Side-chain substitutions in an antibody Fv against a bacterial acetyltransferase

The target is a bacterial acetyltransferase, possibly a single domain of the full protein.

Target sequence: MFDRSIRYHCVKEGELVIGSHTHVGAGTHVCARQSVLIGDNVLIAEHVTIRDQDHIFGPGLVTARSGFATAPIVIGNNVWCGAKVTVTKGVSIGDNAVIGANSVVTKDIPSEVVAAGNPAAVIREITSSNP

Starting Fv: VH: QVQLQQSGADLVRPGASVKLSCTASGFTITDHLIHWVKQRPEQGLEWIGRIYPGLGFTKYAPKFQDKATLTADTSSNTAYLQLSSLTSEDTAVYYCGRDSLLSSWGQGTTLTVSS VL: DIVMTQSQKLMSTSVGDRVSITCKASQINLFMVAWYQQKPGQSPKPLIYLISFRATGVPDRFTGSGSGTDFTLTINNVQSDDLADYFCLQNSNGRLTFGAGTKLELK

Computed backbone of the complex, before any changes:
């Protein structure tokens, strides 16, 4: 039972897990150098970028030749990730969270909240169905 | 360097209230979850609740809903645990911890409630 | 409501042994699982996060594994410095629950 979008990028040592009944929209890039874990019943909209790596940079470094820093990404069960969201390395998004479109998620998002913005921040708790 | 520095040991009477503090250095608490955890000497760890200081959102374990109040002062980079109507069952070590999987822990505050 | 069960309360071992400490969850599909070491009089120290990733500074003789409901912390080549309590944690639903802990002692 495979409810799967096209695979994007997984470096051969990387781990990518996508749970059951999860949808990954068109034009979305999932780049797993170390680990990207996506739970069950997740809605990932179009043109989302999920990347568990950054190029290393600094004074005296040539960024393109300095390799990567990685940290694992977890997207919990029943998360809705809006269109054009960017999720950066090391982020954990808790179960039942909603990420507004065009957000840049650079820090952990708690379970059962709505978060949005660049950088993304918690807007409110989800305590009832949307109006 | 990320650190969570907790207030010192406290001895209080039954029926009183106490406010324990957890001050962060090396990061700003505004955009991080701060959890509080209770440990009695012979027992495991119990989650009390957590706060998201930037917006003041709290969540409590049911057992602590009427016992604990979590607050924060972002200007002093400090989170607080207030415990009310103290009894001997509140004698424990209390920890604060950062983020969803408690990547950093405070050193603990020993609270003794003596009748 | 998720219960984490560590059925082994006490384990005796010898230096150089391999030990496995288990933690069983009351539901499946947990990713947000971590392990901690606590020595007497000290705060817990992170060992493993997200099932299998070592926290900063943790020796590679500590490994984590698991899937479904079964999670394991394995200590290879046990050292005398590994005498401690070990416990698991989950946070899949924003409510933390801990295992009751497993005490590791040397014979």
């Amino acid at each position: 039972m495979f409810d799967r979008s096209i695979r994007y990028h997984c470096v051969k040592e990387g781990e990518l897990v996508i749970g059951s009944h999860t949808h990954v929209g068109a034009g979305t890039h999932v780049c797993a150098r170390q680990s990207v874990l996506i739970g069950d019943n997740v809605l990932i909209a179009e043109h989302v970028t999920i990347r568990d790596q950054d190029h290393i940079f600094g004074p005296g470094l040539v960024t393109a030749r300095s390799g990567f820093a990685t940290a694992p990404i977890v997207i919990g069960n029943n998360v809705w990730c809006g269109a054009k969201v960017t999720v950066t390395k090391g982020v954990s998004i808790g179960d039942n969270a909603v990420i507004g479109a065009n957000s840049v998620v650079t820090k952990d998002i708690p379970s059962e909240v709505v978060a949005a913005g660049n950088p993304a921040a918690v807007i409110r708790e989800i305590t009832s169905s949307n109006p | 360097q990320v650190q969570l520095q907790q207030s010192g040991a406290d001895l209080v009477r039954p029926g009183a209230s106490v406010k324990l503090s957890c001050t962060a250095s090396g990061f700003t608490i505004t955009d991080h979850l701060i959890h509080w955890v209770k440990q009695r000497p012979e027992q495991g760890l119990e989650w009390i609740g957590r706060i998201y200081p930037g917006l003041g959102f709290t969540k409590y374990a049911p057992k602590f809903q009427d016992k604990a109040t979590l607050t924060a002062d972002t200007s002093s980079n400090t989170a607080y645990l207030q415990l009310s109507s103290l009894t001997s069952e509140d004698t424990a070590v209390y920890y604060c911890g950062r983020d969803s999987l408690l990547s950093s822990w405070g050193q603990g505050t020993t609270l003794t409630v003596s009748s | 409501d998720i219960v984490m069960t560590q059925s082994q309360k006490l384990m005796s071992t010898s230096v150089g042994d391999r030990v496995s400490i288990t933690c069983k969850a009351s539901q499946i599909n947990l990713f947000m699982v971590a392990w901690y070491q606590q020595k007497p009089g000290q705060s817990p120290k992170p060992l493993i996060y997200l099932i299998s990733f070592r926290a900063t500074g943790v020796p590679d003789r500590f490994t984590g594994s698991g899937s479904g409901t079964d999670f394991t912390l394995t200590i290879n080549n046990v050292q005398s410095d590994d005498l401690a309590d070990y416990f698991c944690l989950q946070n899949s639903n924003g409510r933390l629950t801990f295992g009751a802990g497993t005490k590791l002692e040397l014979k």

The site was a surface of strands and loops. VL lay over the region around Leu37, Pro72, Val74 and Ser92, while VH covered Lys107 to Glu112 and the strand from Val122 to Glu125. Antibody residues are labelled VH or VL, and unlabelled residues are the target's. Numbering is sequential along each chain.

All structures and binding outcomes were computed rather than measured. Each variant was built on, and compared with, the best design so far, called the incumbent.

1. Introduced into the starting Fv, VL Ala55His was predicted to be neutral for binding. Neither alanine nor histidine made steady contact with the target from this CDR-L2 position, so the larger side chain apparently had nothing to engage.

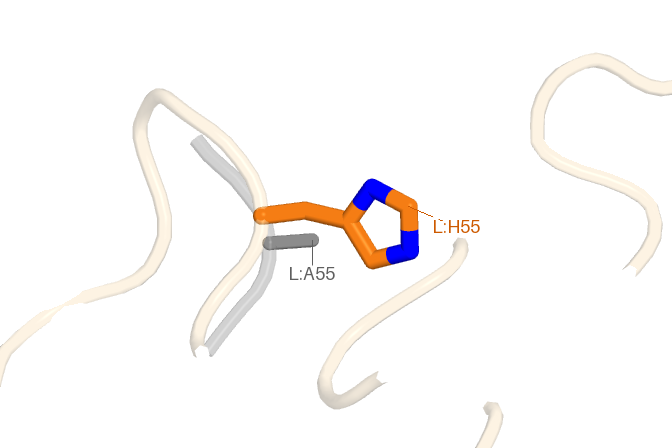
VL Ala55His, with no target residue near enough to draw; close-ups show old side chains in gray, new ones in orange and target residues in blue. Throughout, dashed lines are the polar contacts of just the one model drawn; the text follows the consensus of the predictions, so the two can differ.

2. The VH Ser103Asp variant was expected to bind about as tightly as the incumbent. This CDR-H3 position had no lasting contact with the target before or after. A salt bridge between VH Arg50 and Glu125 disappeared without evident cost.

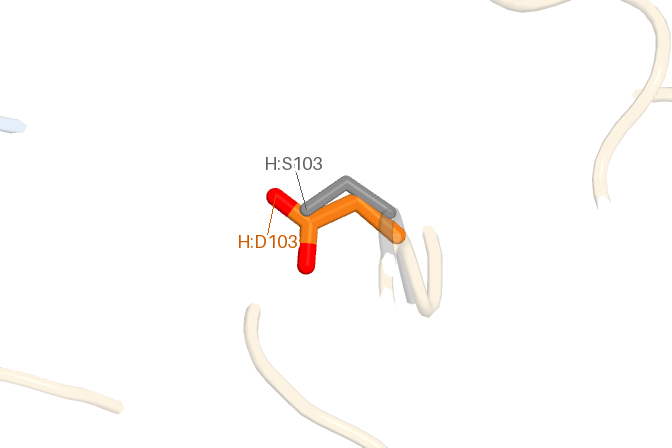
VH Ser103Asp, with no target residue close enough to be shown.

3. For VH Tyr52Trp, the computed result was a loss of binding relative to the incumbent. In CDR-H2, tyrosine packed against Val122, and tryptophan reached Pro110 as well. The extra contact did not pay, perhaps because the bulkier indole fitted poorly between them.

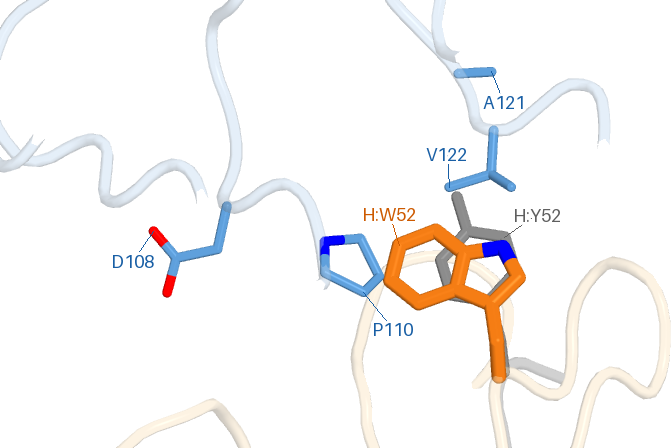
VH Tyr52Trp beside Asp108, Pro110, Ala121 and Val122.

4. Benchmarked against the incumbent, VL Tyr49Phe ranked about equally for predicted binding. This framework residue rested on Pro72 with or without its hydroxyl, suggesting that the ring supplied the contact.

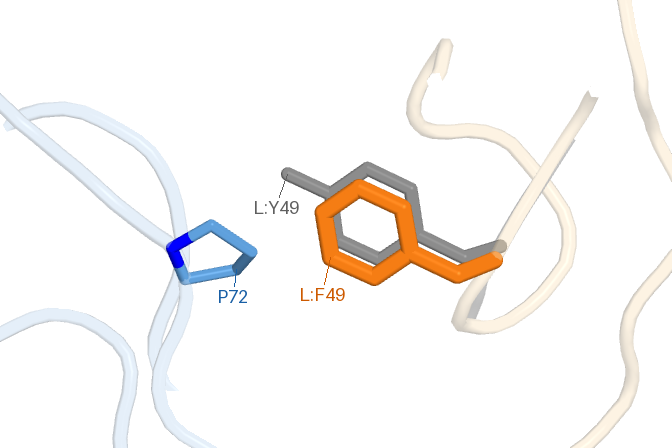
VL Tyr49Phe beside Pro72.

5. VH Leu55Lys was a predicted improvement and became the incumbent. The CDR-H2 leucine had packed against Val122 and Ile123, whereas lysine only grazed them, so the contacts did not explain the gain. A flexible, charged side chain may simply have suited a partly exposed position.

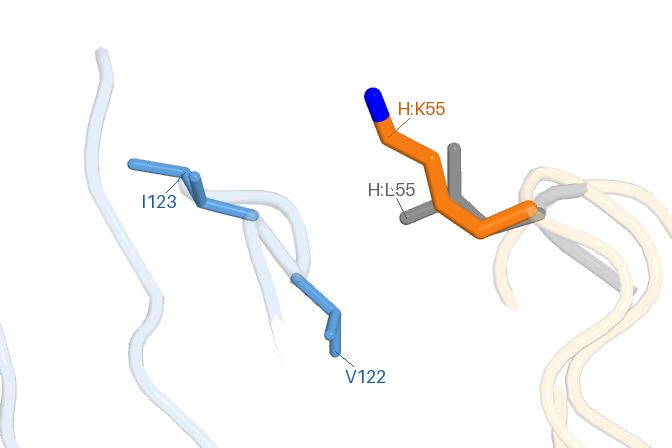
VH Leu55Lys beside Val122 and Ile123.

6. One would expect the VH Leu33Tyr variant to bind far more weakly than the incumbent. Both side chains met Pro110 from CDR-H1, and tyrosine found no new partner. Its long, rigid ring was probably too large for the space that leucine occupied.

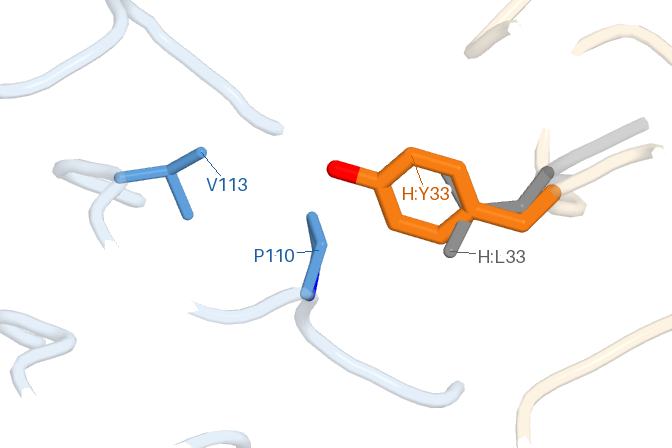
VH Leu33Tyr with Pro110 and Val113.

7. VH Phe57Leu gave parity with the incumbent in modelled binding. The CDR-H2 phenylalanine lay along Val122, Ile123, Arg124 and Glu125, while leucine kept only Arg124 and Glu125. Covering those residues appeared sufficient, and an aromatic ring was not required.

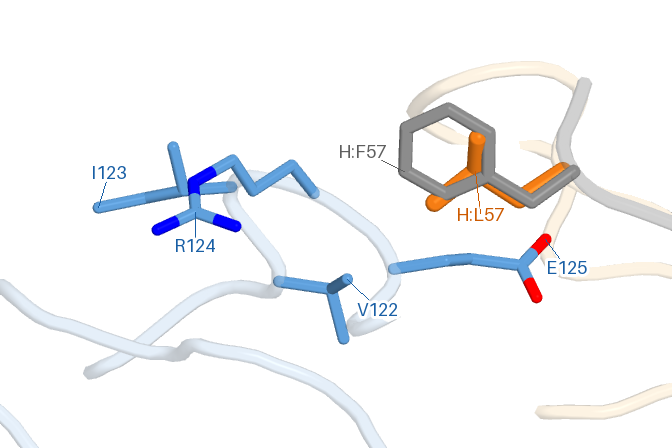
VH Phe57Leu along Val122, Ile123, Arg124 and Glu125.

8. VH Phe57Trp ranked below the incumbent for predicted binding. Tryptophan covered the same stretch as phenylalanine, and VH Tyr52 gained contact with Pro110. No lost contact accounted for the decline, though the larger ring may have been harder to accommodate.

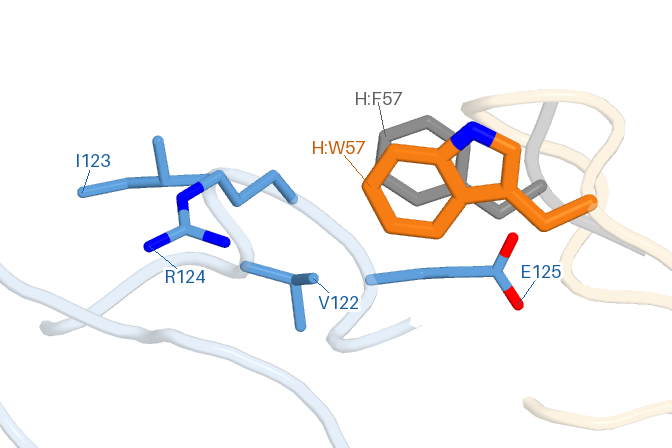
VH Phe57Trp along the strand from Val122 to Glu125.

9. VL Met32Phe was computed to be a neutral change for binding. The CDR-L1 methionine touched Ser92, and phenylalanine extended that packing to Val74 and the target's Gly94. There was evidently room for a ring, but no reward for the added nonpolar surface.

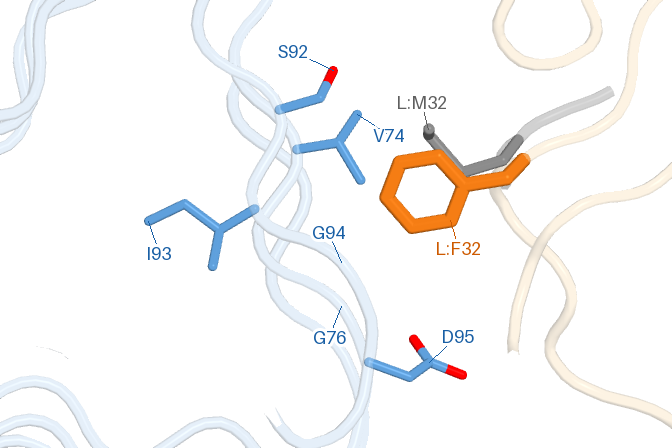
VL Met32Phe near the target's Val74, Ser92 and Gly94.

10. The VL Gly94Asn variant was expected to bind more weakly than the incumbent. Glycine in CDR-L3 had hydrogen-bonded to Ser111 through its backbone; asparagine packed on Ser111 and bonded to that residue's backbone. VL Asn93 gained a hydrogen bond to Glu112, and VH Asp31 packed against Lys107. VH Asp99 also sat close to the like-charged Asp108, a possible cost, but the contacts gave no clear cause for the loss.

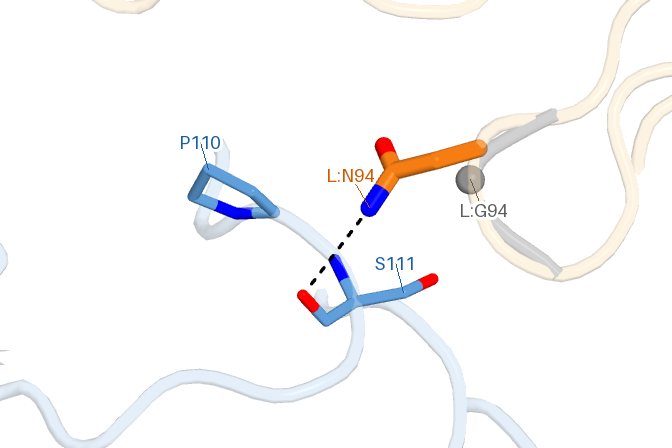
VL Gly94Asn beside Pro110 and Ser111.

11. For VH Leu33Ile together with VL Ser52Lys, the computed result was a gain in binding, and this variant became the incumbent. Isoleucine kept the Pro110 contact and added Asp108. In CDR-L2, lysine formed a salt bridge with Glu15, where the short serine had made no steady contact. VH His32 also packed on Lys107 and VH Tyr52 on Pro110, although VH Asp99 lay near Asp108. Closer packing and the new charge pair were both plausible contributors, but neither substitution was tested alone.

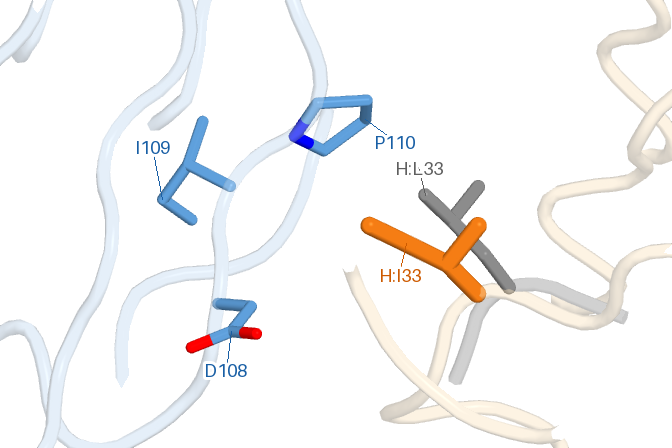
VH Leu33Ile beside Asp108, Ile109 and Pro110.

12. Benchmarked against the new incumbent, VH Ile33Pro ranked far lower for predicted binding. Proline lost Asp108 and scarcely reached Pro110. Hydrogen bonds from VH Tyr52 to the Val122 backbone and from the VH Ser100 backbone to Asp108 also vanished, and a restored salt bridge between VH Arg50 and Glu125 did not compensate. Proline probably underfilled the space and may have distorted CDR-H1.

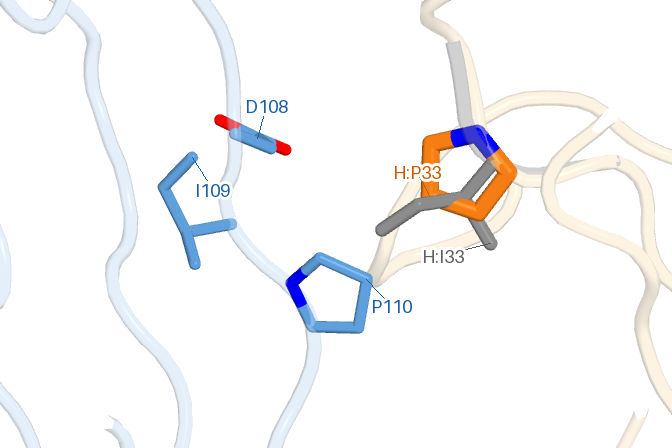
VH Ile33Pro beside Asp108, Ile109 and Pro110.

13. VL Met32Glu was a predicted improvement and became the incumbent. Methionine's packing on Val74 and Ser92 gave way to a hydrogen bond with Ser92. Since phenylalanine had been neutral here, a polar partner for the serine seemed more useful than bulk. Other contacts shifted too: VH Lys55 packed on Val122, VH Phe57 reached Val113, and VL Asn29 bonded to Asp40. Meanwhile, VH His32 left Lys107, VH Ile33 left Asp108, and VH Tyr52 lost its bond to Val122.

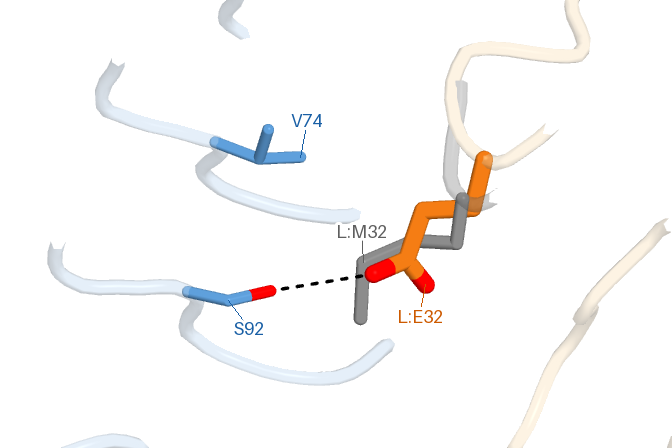
VL Met32Glu with Val74 and Ser92.

14. One would expect the VH Tyr52Phe variant to bind about as tightly as the incumbent. Both rings packed against Pro110 and Val122. Taken with the tryptophan result, this suggested that ring size mattered more than the hydroxyl.

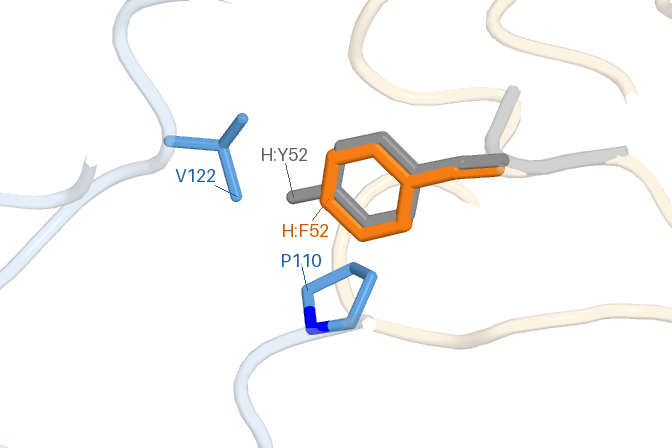
VH Tyr52Phe with Pro110 and Val122.

15. VL Gly94Asn, now on the later incumbent, gave parity in modelled binding. Glycine made only marginal contact with Ser111, whereas asparagine packed on it and formed side-chain and backbone hydrogen bonds. Those gains may have been offset as VL Asn93 lost its backbone bond to Ser111 and VL Phe31 left Val74. The same substitution thus fared differently in the two backgrounds and improved neither.

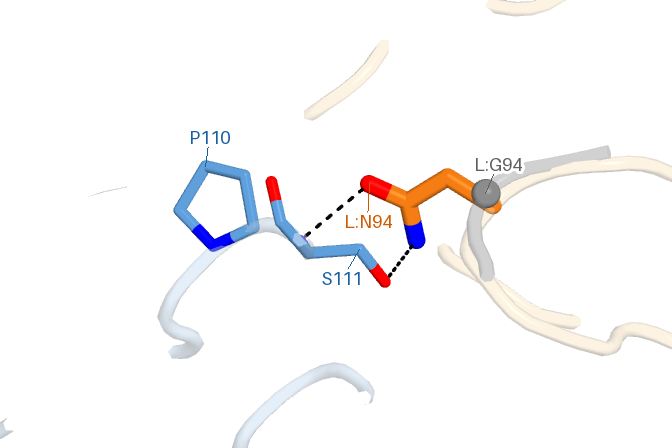
VL Gly94Asn with Pro110 and Ser111.

16. VH Phe57Tyr combined with VH Lys59Leu ranked below the incumbent for predicted binding. Tyrosine kept Arg124 and Glu125 but lost Val113. Also in CDR-H2, leucine made no steady contact where lysine had offered a hydrogen bond to Ser111 and a salt bridge to Glu112. Losing these polar contacts was a likely cause, although the two substitutions were not separated.

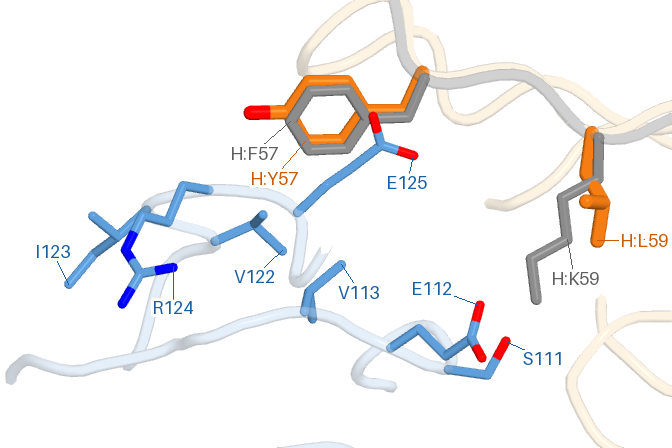
VH Phe57Tyr and VH Lys59Leu near Ser111, Glu112, Val113, Arg124 and Glu125.

The best design overall was variant 13, carrying VH Leu33Ile, VH Leu55Lys, VL Met32Glu and VL Ser52Lys. It ranked far above the starting Fv for predicted binding, and its interface was modelled with confidence.

Final Fv: VH: QVQLQQSGADLVRPGASVKLSCTASGFTITDHIIHWVKQRPEQGLEWIGRIYPGKGFTKYAPKFQDKATLTADTSSNTAYLQLSSLTSEDTAVYYCGRDSLLSSWGQGTTLTVSS VL: DIVMTQSQKLMSTSVGDRVSITCKASQINLFEVAWYQQKPGQSPKPLIYLIKFRATGVPDRFTGSGSGTDFTLTINNVQSDDLADYFCLQNSNGRLTFGAGTKLELK

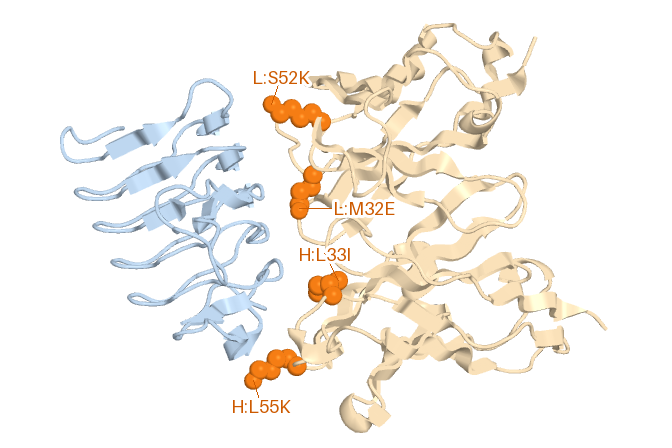
The whole final complex, with the target in pale blue, the Fv in pale orange and side chains that differ from the start as orange spheres.

For this target, the predictions favored moderately sized nonpolar side chains over Pro110 and the Val122 to Glu125 strand. VH 33 was the most sensitive position, suiting isoleucine or leucine. VH 52 accepted tyrosine or phenylalanine, and VH 57 phenylalanine or leucine. On the VL side, a ring at position 49, with or without a hydroxyl, covered Pro72. VL Phe31 lay over Val17, Leu37 to Gly39 and Val74, while VL Leu50 and VL Phe53 flanked Pro72, though these three were never varied.

Around that packing, the predictions favored polar and charged residues: glutamate at VL 32 for Ser92, and lysine over leucine at VH 55. Lysines at VL 52, facing Glu15, and VH 59, facing Glu112, were supported only by paired substitutions. The final model also paired VH Asp31 with Lys107, VL Asn29 with Asp40, and VL Asn93 with Asp95, Asn96, Ser111 and Glu112. The like-charge approach of VH Asp99 to Asp108 remained untested.

The predictions argued against tyrosine or proline at VH 33 and tryptophan at VH 52 or VH 57. They offered no reason to replace VL Gly94 with asparagine, and the isolated changes away from the target brought no gain. Extra contacts alone were a poor guide to predicted binding; matching the size and polarity of each side chain to its patch of target appeared to matter more.